# Recognition of a UPF0213 protein by a nanobody

The target was the UPF0213 protein from Candidatus Pelagibacterales.

Target sequence: MFRIMKFYVYIIGTTNPKPRTYVGWSNNIDKRISAHNASKGAKYTRGSKWKLLYKEIFESKSDAMKREIVLKKDRKLRTQLRKKLV

Starting nanobody, numbered sequentially: QVQLVESGGGLVQAGDSLRLSCAASGRTDSVAAMGWFRQALGKEREFVAVINWSGDRTYYTDSVKGRFTISRDNAKNTVYLQMNSLKPEDTAVYYCARPKEGIFDRRSFEEDFAYWGQGTQVTVSS

Computed backbone of the complex, before any changes:
Amino acid sequence: MFRIMKFYVYIIGTTNPKPRTYVGWSNNIDKRISAHNASKGAKYTRGSKWKLLYKEIFESKSDAMKREIVLKKDRKLRTQLRKKLV
Amino acid sequence: QVQLVESGGGLVQAGDSLRLSCAASGRTDSVAAMGWFRQALGKEREFVAVINWSGDRTYYTDSVKGRFTISRDNAKNTVYLQMNSLKPEDTAVYYCARPKEGIFDRRSFEEDFAYWGQGTQVTVSS
């Protein structure tokens, strides 16, 4: 019996100290966001409370990692998502 | 809320092309994928195509690959389905649909879509 692993590319947002976003990937998105909110995620996300704004789902780790790079550069998408924070 | 209105359906002959449009109105700041489904007489509604908000990811059911193209214009809040090389088996009511915001999944199941248009009839004669 095979288990299908899911991988997520996500964009989280915060308003502290100003509206801003962070792009990441994970195979467990809820746990990863909890880590960010406990200041155990990434240097950039420390000290703020983050909420999920966007996700895409993949069946391959490499596809998620490639997509993370693309989403980091997608300024139109990230700007639109920041509007949801205010 | 969100309202979706399809247009562009009609009666055409096999081999013809049609372009369907779906105009969205209501809440303007949602980042949502858009999809097309179709329902032929006596059959269950089936997935046709989906496009993410940025427009750089698309997926199609196998029977339309290479013939149909989904696209969107976010400035007009409109999604399109260009249907080329139409066949009689493409005859159906075509619906545009929008999933819950912030989600894009290659597996486009009908239950993942929260908002639906009224449909537009496409009839392809031999």

Every structure and binding verdict here came from computation, and none from measurement.

## CDR2 and its helical neighbours

The first substitution was p.Arg57Leu. The nanobody's Arg57 had formed a salt bridge with target Glu56 and rested against target Phe58 and Arg67. Scored against the starting sequence, the variant was predicted to bind better, and it became the working design. Leucine kept only the packing on Arg67. Removing a positive charge from beside that arginine probably outweighed the lost salt bridge.

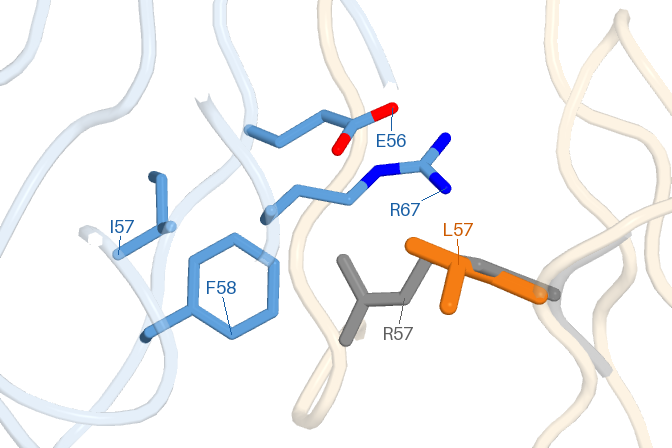
The p.Arg57Leu site with target Glu56, Phe58 and Arg67, showing the old side chain in gray, the new in orange and target residues in blue. In every panel, a dashed line is a polar contact in that particular model; a bond that most other predictions lack is treated as absent in the text.

Next, p.Trp53Asn was paired with p.Tyr59Gly. Trp53 had lain against the target's helical Lys76, Leu77 and Gln80, while Tyr59 grazed target Phe58. Relative to the working design, the pair made a far poorer predicted binder. No reliable pose emerged. Both substitutions removed aromatic surface, and this variant could not separate their effects.

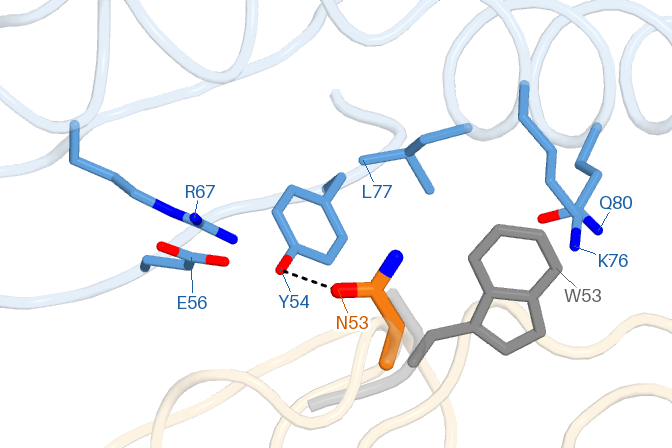
The p.Trp53Asn site with target Lys76, Leu77 and Gln80.

Another variant combined p.Ser54Asp and p.Leu57Phe. Ser54 had hydrogen-bonded to target Asp74, and Leu57 had touched target Arg67. The variant showed much poorer predicted binding and could not be placed with confidence. Repulsion from Asp74 or crowding by the new ring could each have contributed.

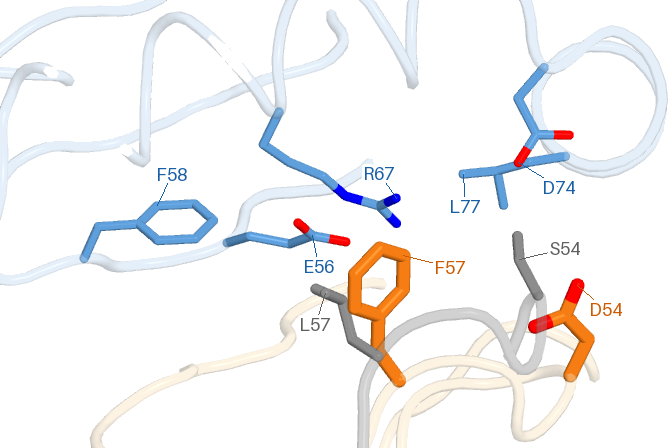
The p.Ser54Asp and p.Leu57Phe sites with target Phe58, Arg67 and Asp74.

## CDR3 along the target's strand

In CDR3, p.Gly102Pro came with p.Asp105Tyr. The backbone of Gly102 had hydrogen-bonded to that of target Lys55, and Asp105 had touched target Ile57. The computed verdict was favorable, and both substitutions were carried forward.

Proline preserved the backbone bond and added packing on target Tyr54. Tyrosine spread across target Lys6, Ile57 and Glu59, hydrogen-bonding to the last. Elsewhere, nanobody Ile103 reached target Ile57, and nanobody Asp29 gained a salt bridge with target Lys84. A stiffer loop and broader coverage were both plausible causes.

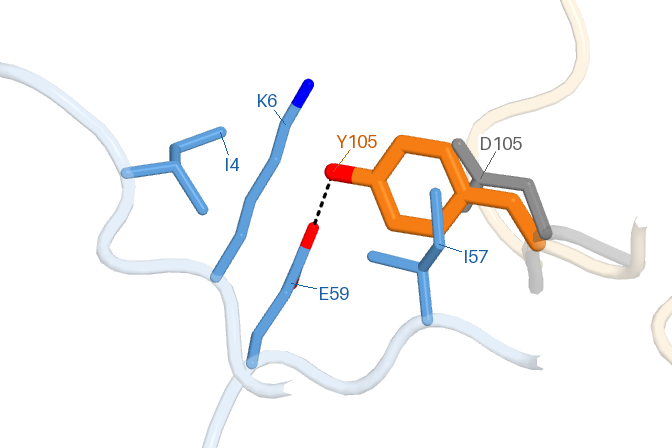
The p.Asp105Tyr site with target Ile4, Lys6, Ile57 and Glu59.

The neighbouring p.Arg106Tyr replaced an arginine that had formed a salt bridge with target Glu59. Predicted binding was judged equivalent, and the working design stood. Tyr106 packed on Glu59 and hydrogen-bonded to it, while nanobody Tyr105 lost its packing there, suggesting an even trade.

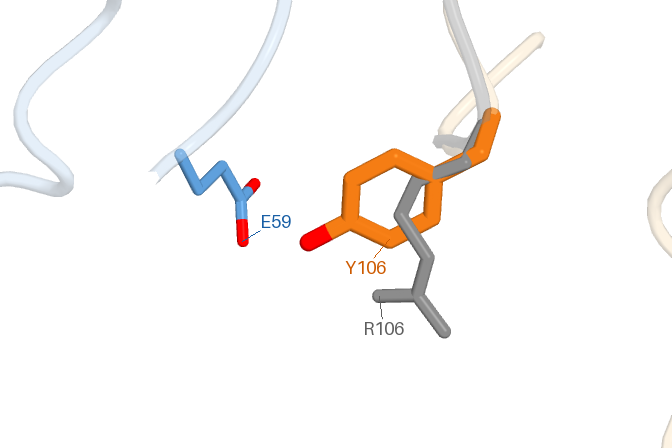
The p.Arg106Tyr site with target Glu59.

## The helix face and the CDR3 flanks

With p.Trp53Ile, a branched aliphatic group replaced the ring lying on target Lys76, Leu77 and Gln80. This made the nanobody a much weaker predicted binder. No dependable pose was found, so hydrophobicity alone appeared insufficient at this position.

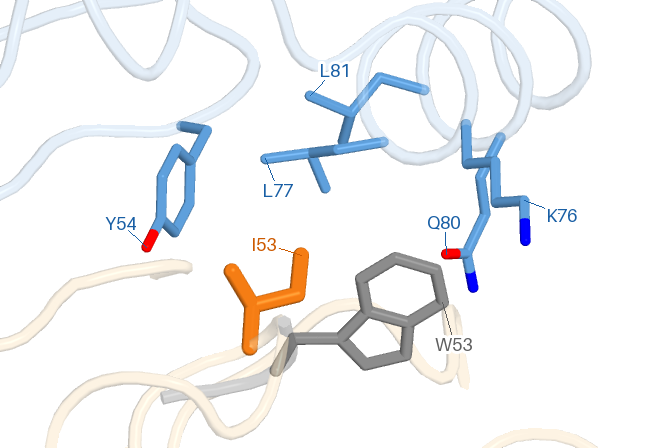
The p.Trp53Ile site with target Lys76, Leu77 and Gln80.

The following variant carried p.Pro102Glu and p.Arg107Leu. Pro102 had packed on target Tyr54 and bonded to the Lys55 backbone; Arg107 had touched target Ile4 and formed a salt bridge with Glu59. The variant showed essentially unchanged predicted binding and was not adopted. Glu102 kept proline's contacts and paired with target Lys84, which nanobody Asp29 relinquished. Leu107 made no lasting contact, and nanobody Asn52 lost its hydrogen bond to target Glu56. Gains and losses may have cancelled.

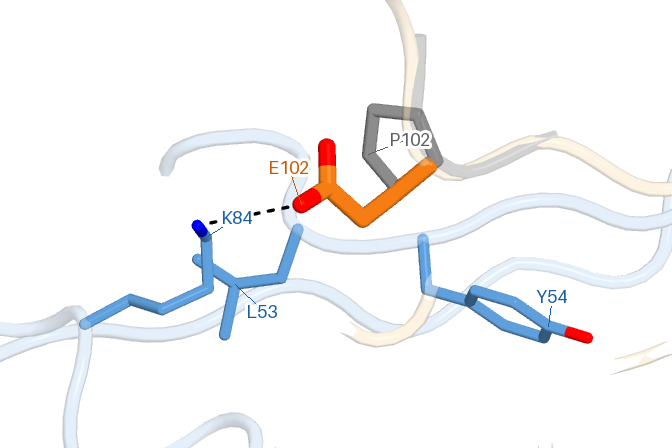
The p.Pro102Glu site with target Leu53, Tyr54 and Lys84.

Then p.Trp53Asn was tried alone, again removing the ring from target Lys76, Leu77 and Gln80. The computed verdict was strongly unfavorable. Once more the pose was uncertain. This substitution was damaging even with nanobody Tyr59 intact, probably because a small amide could not cover the helix.

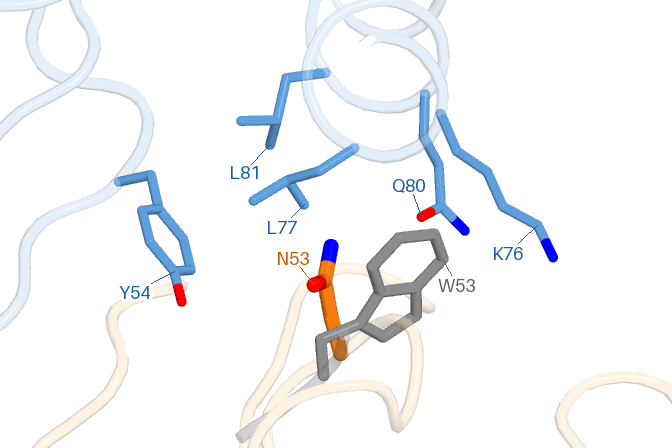
The lone p.Trp53Asn substitution with target Lys76, Leu77 and Gln80.

A longer amide, p.Trp53Gln, was tested at the same helix contact together with p.Tyr105Asp, which withdrew the tyrosine from target Lys6, Ile57 and Glu59. Predicted binding was judged far worse than the working design's. Gln53 reached only Leu77, and Asp105 only Ile57. Nanobody Pro102 gained target Leu53, but in CDR1, Asp29 lost target Gln80 and Lys84, and Val31 lost Leu77. Reduced coverage at either substituted site could have been responsible.

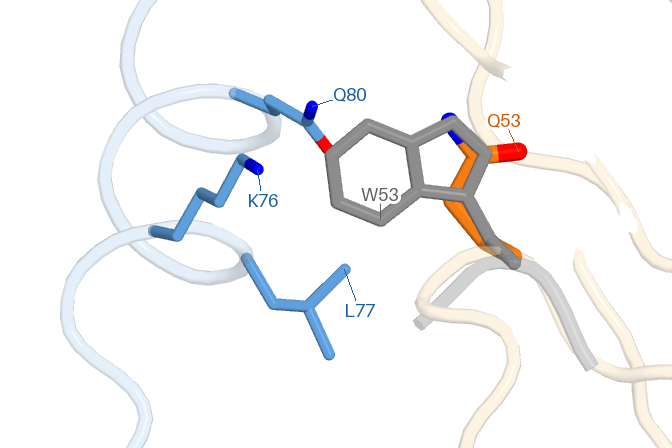
The p.Trp53Gln site with target Lys76, Leu77 and Gln80.

## CDR1 and the interface margins

The substitutions p.Ser30Arg and p.Ile103Asn altered a serine that brushed target Lys84 and an isoleucine resting on target Lys55 and Ile57. They yielded an equivalent predicted binder and were not retained. Arg30 brought a like charge near Lys84, and Asn103 touched only Lys55. These apparent drawbacks cost little together, which the contacts did not explain.

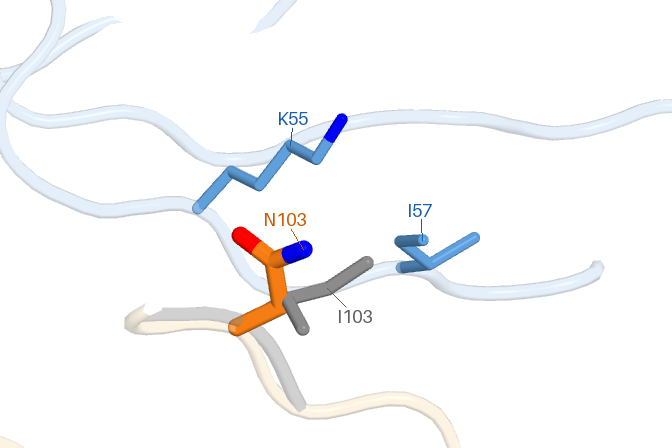
The p.Ile103Asn site with target Lys55 and Ile57.

Tryptophans were then introduced by p.Val31Trp and p.Asn52Trp. Val31 had nestled among target Tyr54, Leu77, Gln80 and Leu81, and Asn52 had hydrogen-bonded to target Glu56. The variant showed far poorer predicted binding, with no credible pose. One or both rings were probably too large for the available space.

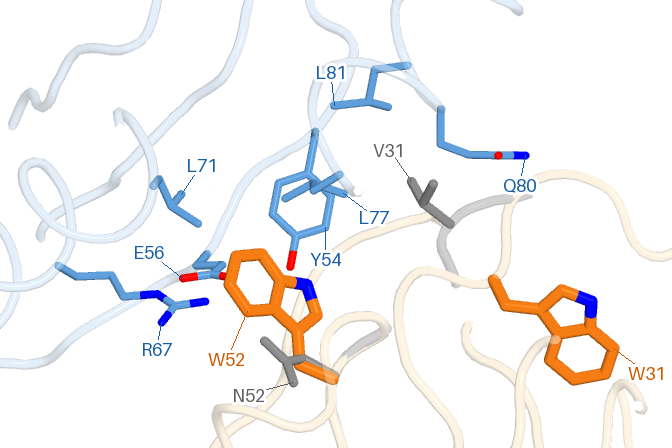
The p.Val31Trp and p.Asn52Trp variant laid onto the earlier design's pose, with target Tyr54, Glu56, Leu77, Gln80 and Leu81.

The CDR2 substitution p.Thr58Lys changed a residue with no persistent target contact. The computed verdict was favorable, and the variant became the working design. Lys58 also stayed clear of the target, although nanobody Pro102 now packed on target Leu53. The contacts offered no direct explanation.

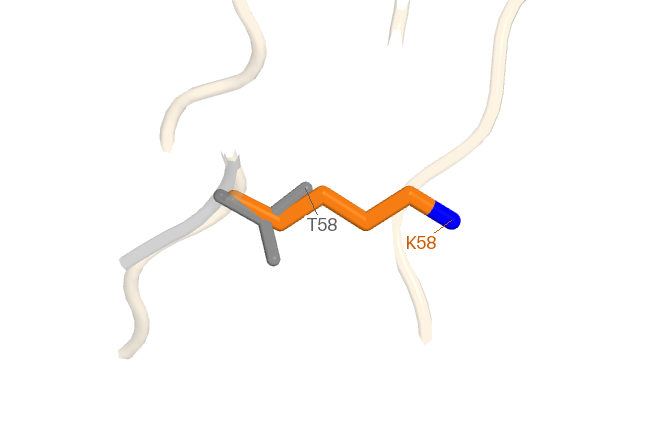
The p.Thr58Lys site, with no target residue near enough to draw.

## The strand pairing and its surroundings

In p.Phe104Met, the original residue had packed on target Glu56 and formed backbone hydrogen bonds with target Lys55 and Ile57. Predicted binding was judged equivalent, so the working design stayed. Methionine preserved those interactions, as might be expected of a largely main-chain contact. Nanobody Leu57 gained target Phe58, while Val31 and Pro102 lost target Tyr54 and Leu53, respectively.

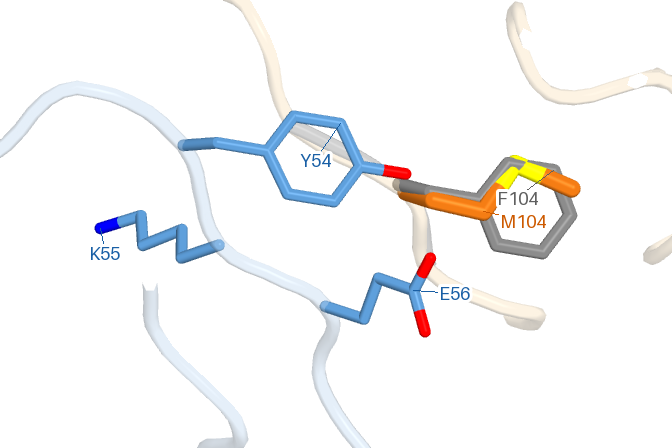
The p.Phe104Met site with target Tyr54, Lys55 and Glu56.

The same p.Phe104Met, at that strand contact, was next joined by p.Pro99Arg, whose proline had no stable contact with the target. Together they made a better predicted binder, and both were kept. The contacts resembled those with methionine alone, except that nanobody Arg107 stopped packing on target Glu59. Because methionine alone had been neutral, the gain pointed to Arg99, at least in this combination. It made no steady contact itself and may have acted through the shape of CDR3.

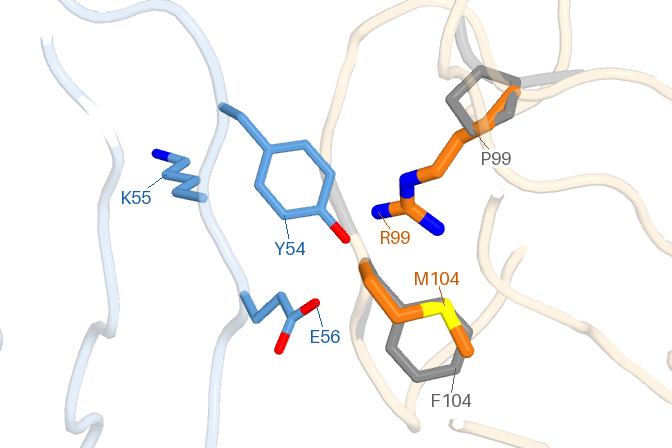
The p.Phe104Met and p.Pro99Arg sites with target Tyr54, Lys55 and Glu56.

Further along the loop, p.Arg106Asn replaced an arginine that now only skimmed target Glu59. The variant showed much poorer predicted binding. Asn106 had no consistent contact, and nanobody Leu57 lost target Phe58. These small changes hardly explained the drop, though the earlier tolerance of tyrosine suggested that a large side chain mattered here.

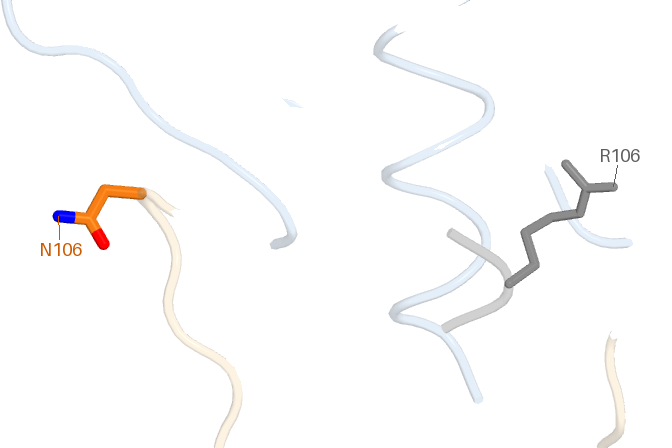
The p.Arg106Asn site, with the old binder laid onto the new pose and no target residue near enough to draw.

In CDR2, p.Leu57Tyr changed the leucine lying against target Phe58 and Arg67. The computed verdict was strongly unfavorable. Tyrosine retained Phe58 but lost Arg67. The rigid ring probably fitted less well than leucine, consistent with the earlier phenylalanine-containing variant.

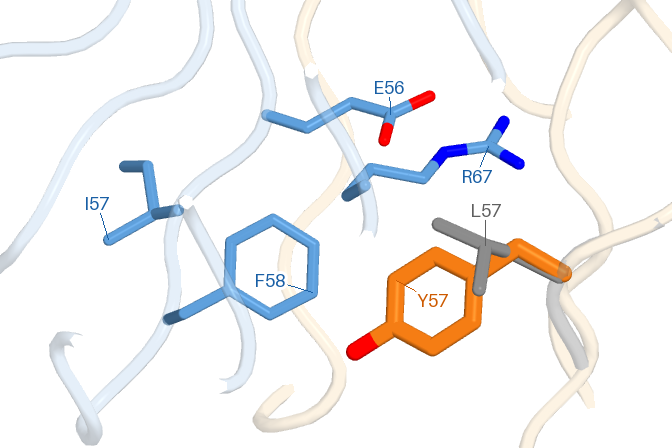
The p.Leu57Tyr site with target Glu56, Phe58 and Arg67.

Another variant joined p.Ile103Tyr with p.Tyr105Asp. Ile103 had touched target Lys55 and Ile57, while Tyr105 had covered target Lys6, Ile57 and Glu59. Against the working design, predicted binding was judged far worse. Tyr103 kept isoleucine's partners, but Asp105 held only Ile57. Nanobody Leu57 shifted from target Phe58 to Glu56, and Pro102 and Arg107 lost target Tyr54 and Ile4, respectively. An acid near Glu59 was a plausible liability, although its effect was never isolated.

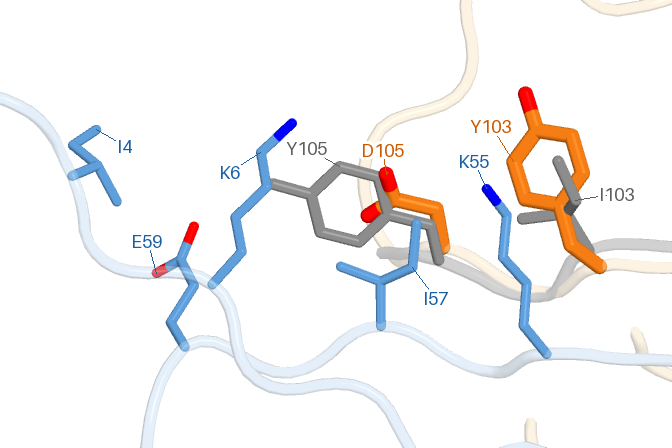
The p.Ile103Tyr and p.Tyr105Asp sites with target Lys6, Lys55, Ile57 and Glu59.

## The whole interface

The best design carried p.Arg57Leu, p.Thr58Lys, p.Pro99Arg, p.Gly102Pro, p.Phe104Met and p.Asp105Tyr. It was predicted to bind far better than the starting nanobody, with a confidently modelled interface.

Final sequence: QVQLVESGGGLVQAGDSLRLSCAASGRTDSVAAMGWFRQALGKEREFVAVINWSGDLKYYTDSVKGRFTISRDNAKNTVYLQMNSLKPEDTAVYYCARRKEPIMYRRSFEEDFAYWGQGTQVTVSS

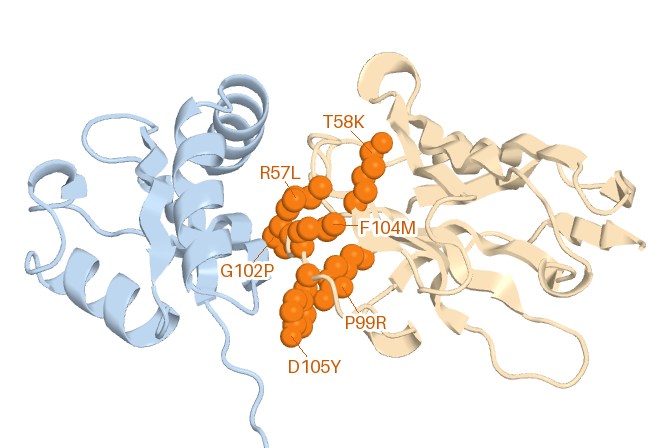
The final complex, with the target pale blue, the nanobody pale orange and side chains differing from the start as orange spheres.

On the target's helices, the predictions favored the broad ring of nanobody Trp53 over Lys76, Leu77 and Gln80, and a compact, uncharged Leu57 beside Arg67. Nanobody Val31 supplied close packing, while Asp29, Ser54 and Asp56 provided polar partners for target Lys84, Asp74 and Arg67, respectively.

Along the target's strand, they favored backbone pairing from nanobody positions 102 and 104 to Lys55 and Ile57, with either phenylalanine or methionine at 104. The preferred CDR3 had Pro102, Tyr105 reaching target Glu59, and a large residue at 106. Nanobody Lys58 and Arg99 appeared to help indirectly.

The predictions argued against smaller residues at nanobody position 53, tyrosine at 57 and asparagine at 106. On the weaker evidence of paired substitutions, they also discouraged tryptophan at 31 or 52, and aspartate at 54 or 105, close to the target's own acids.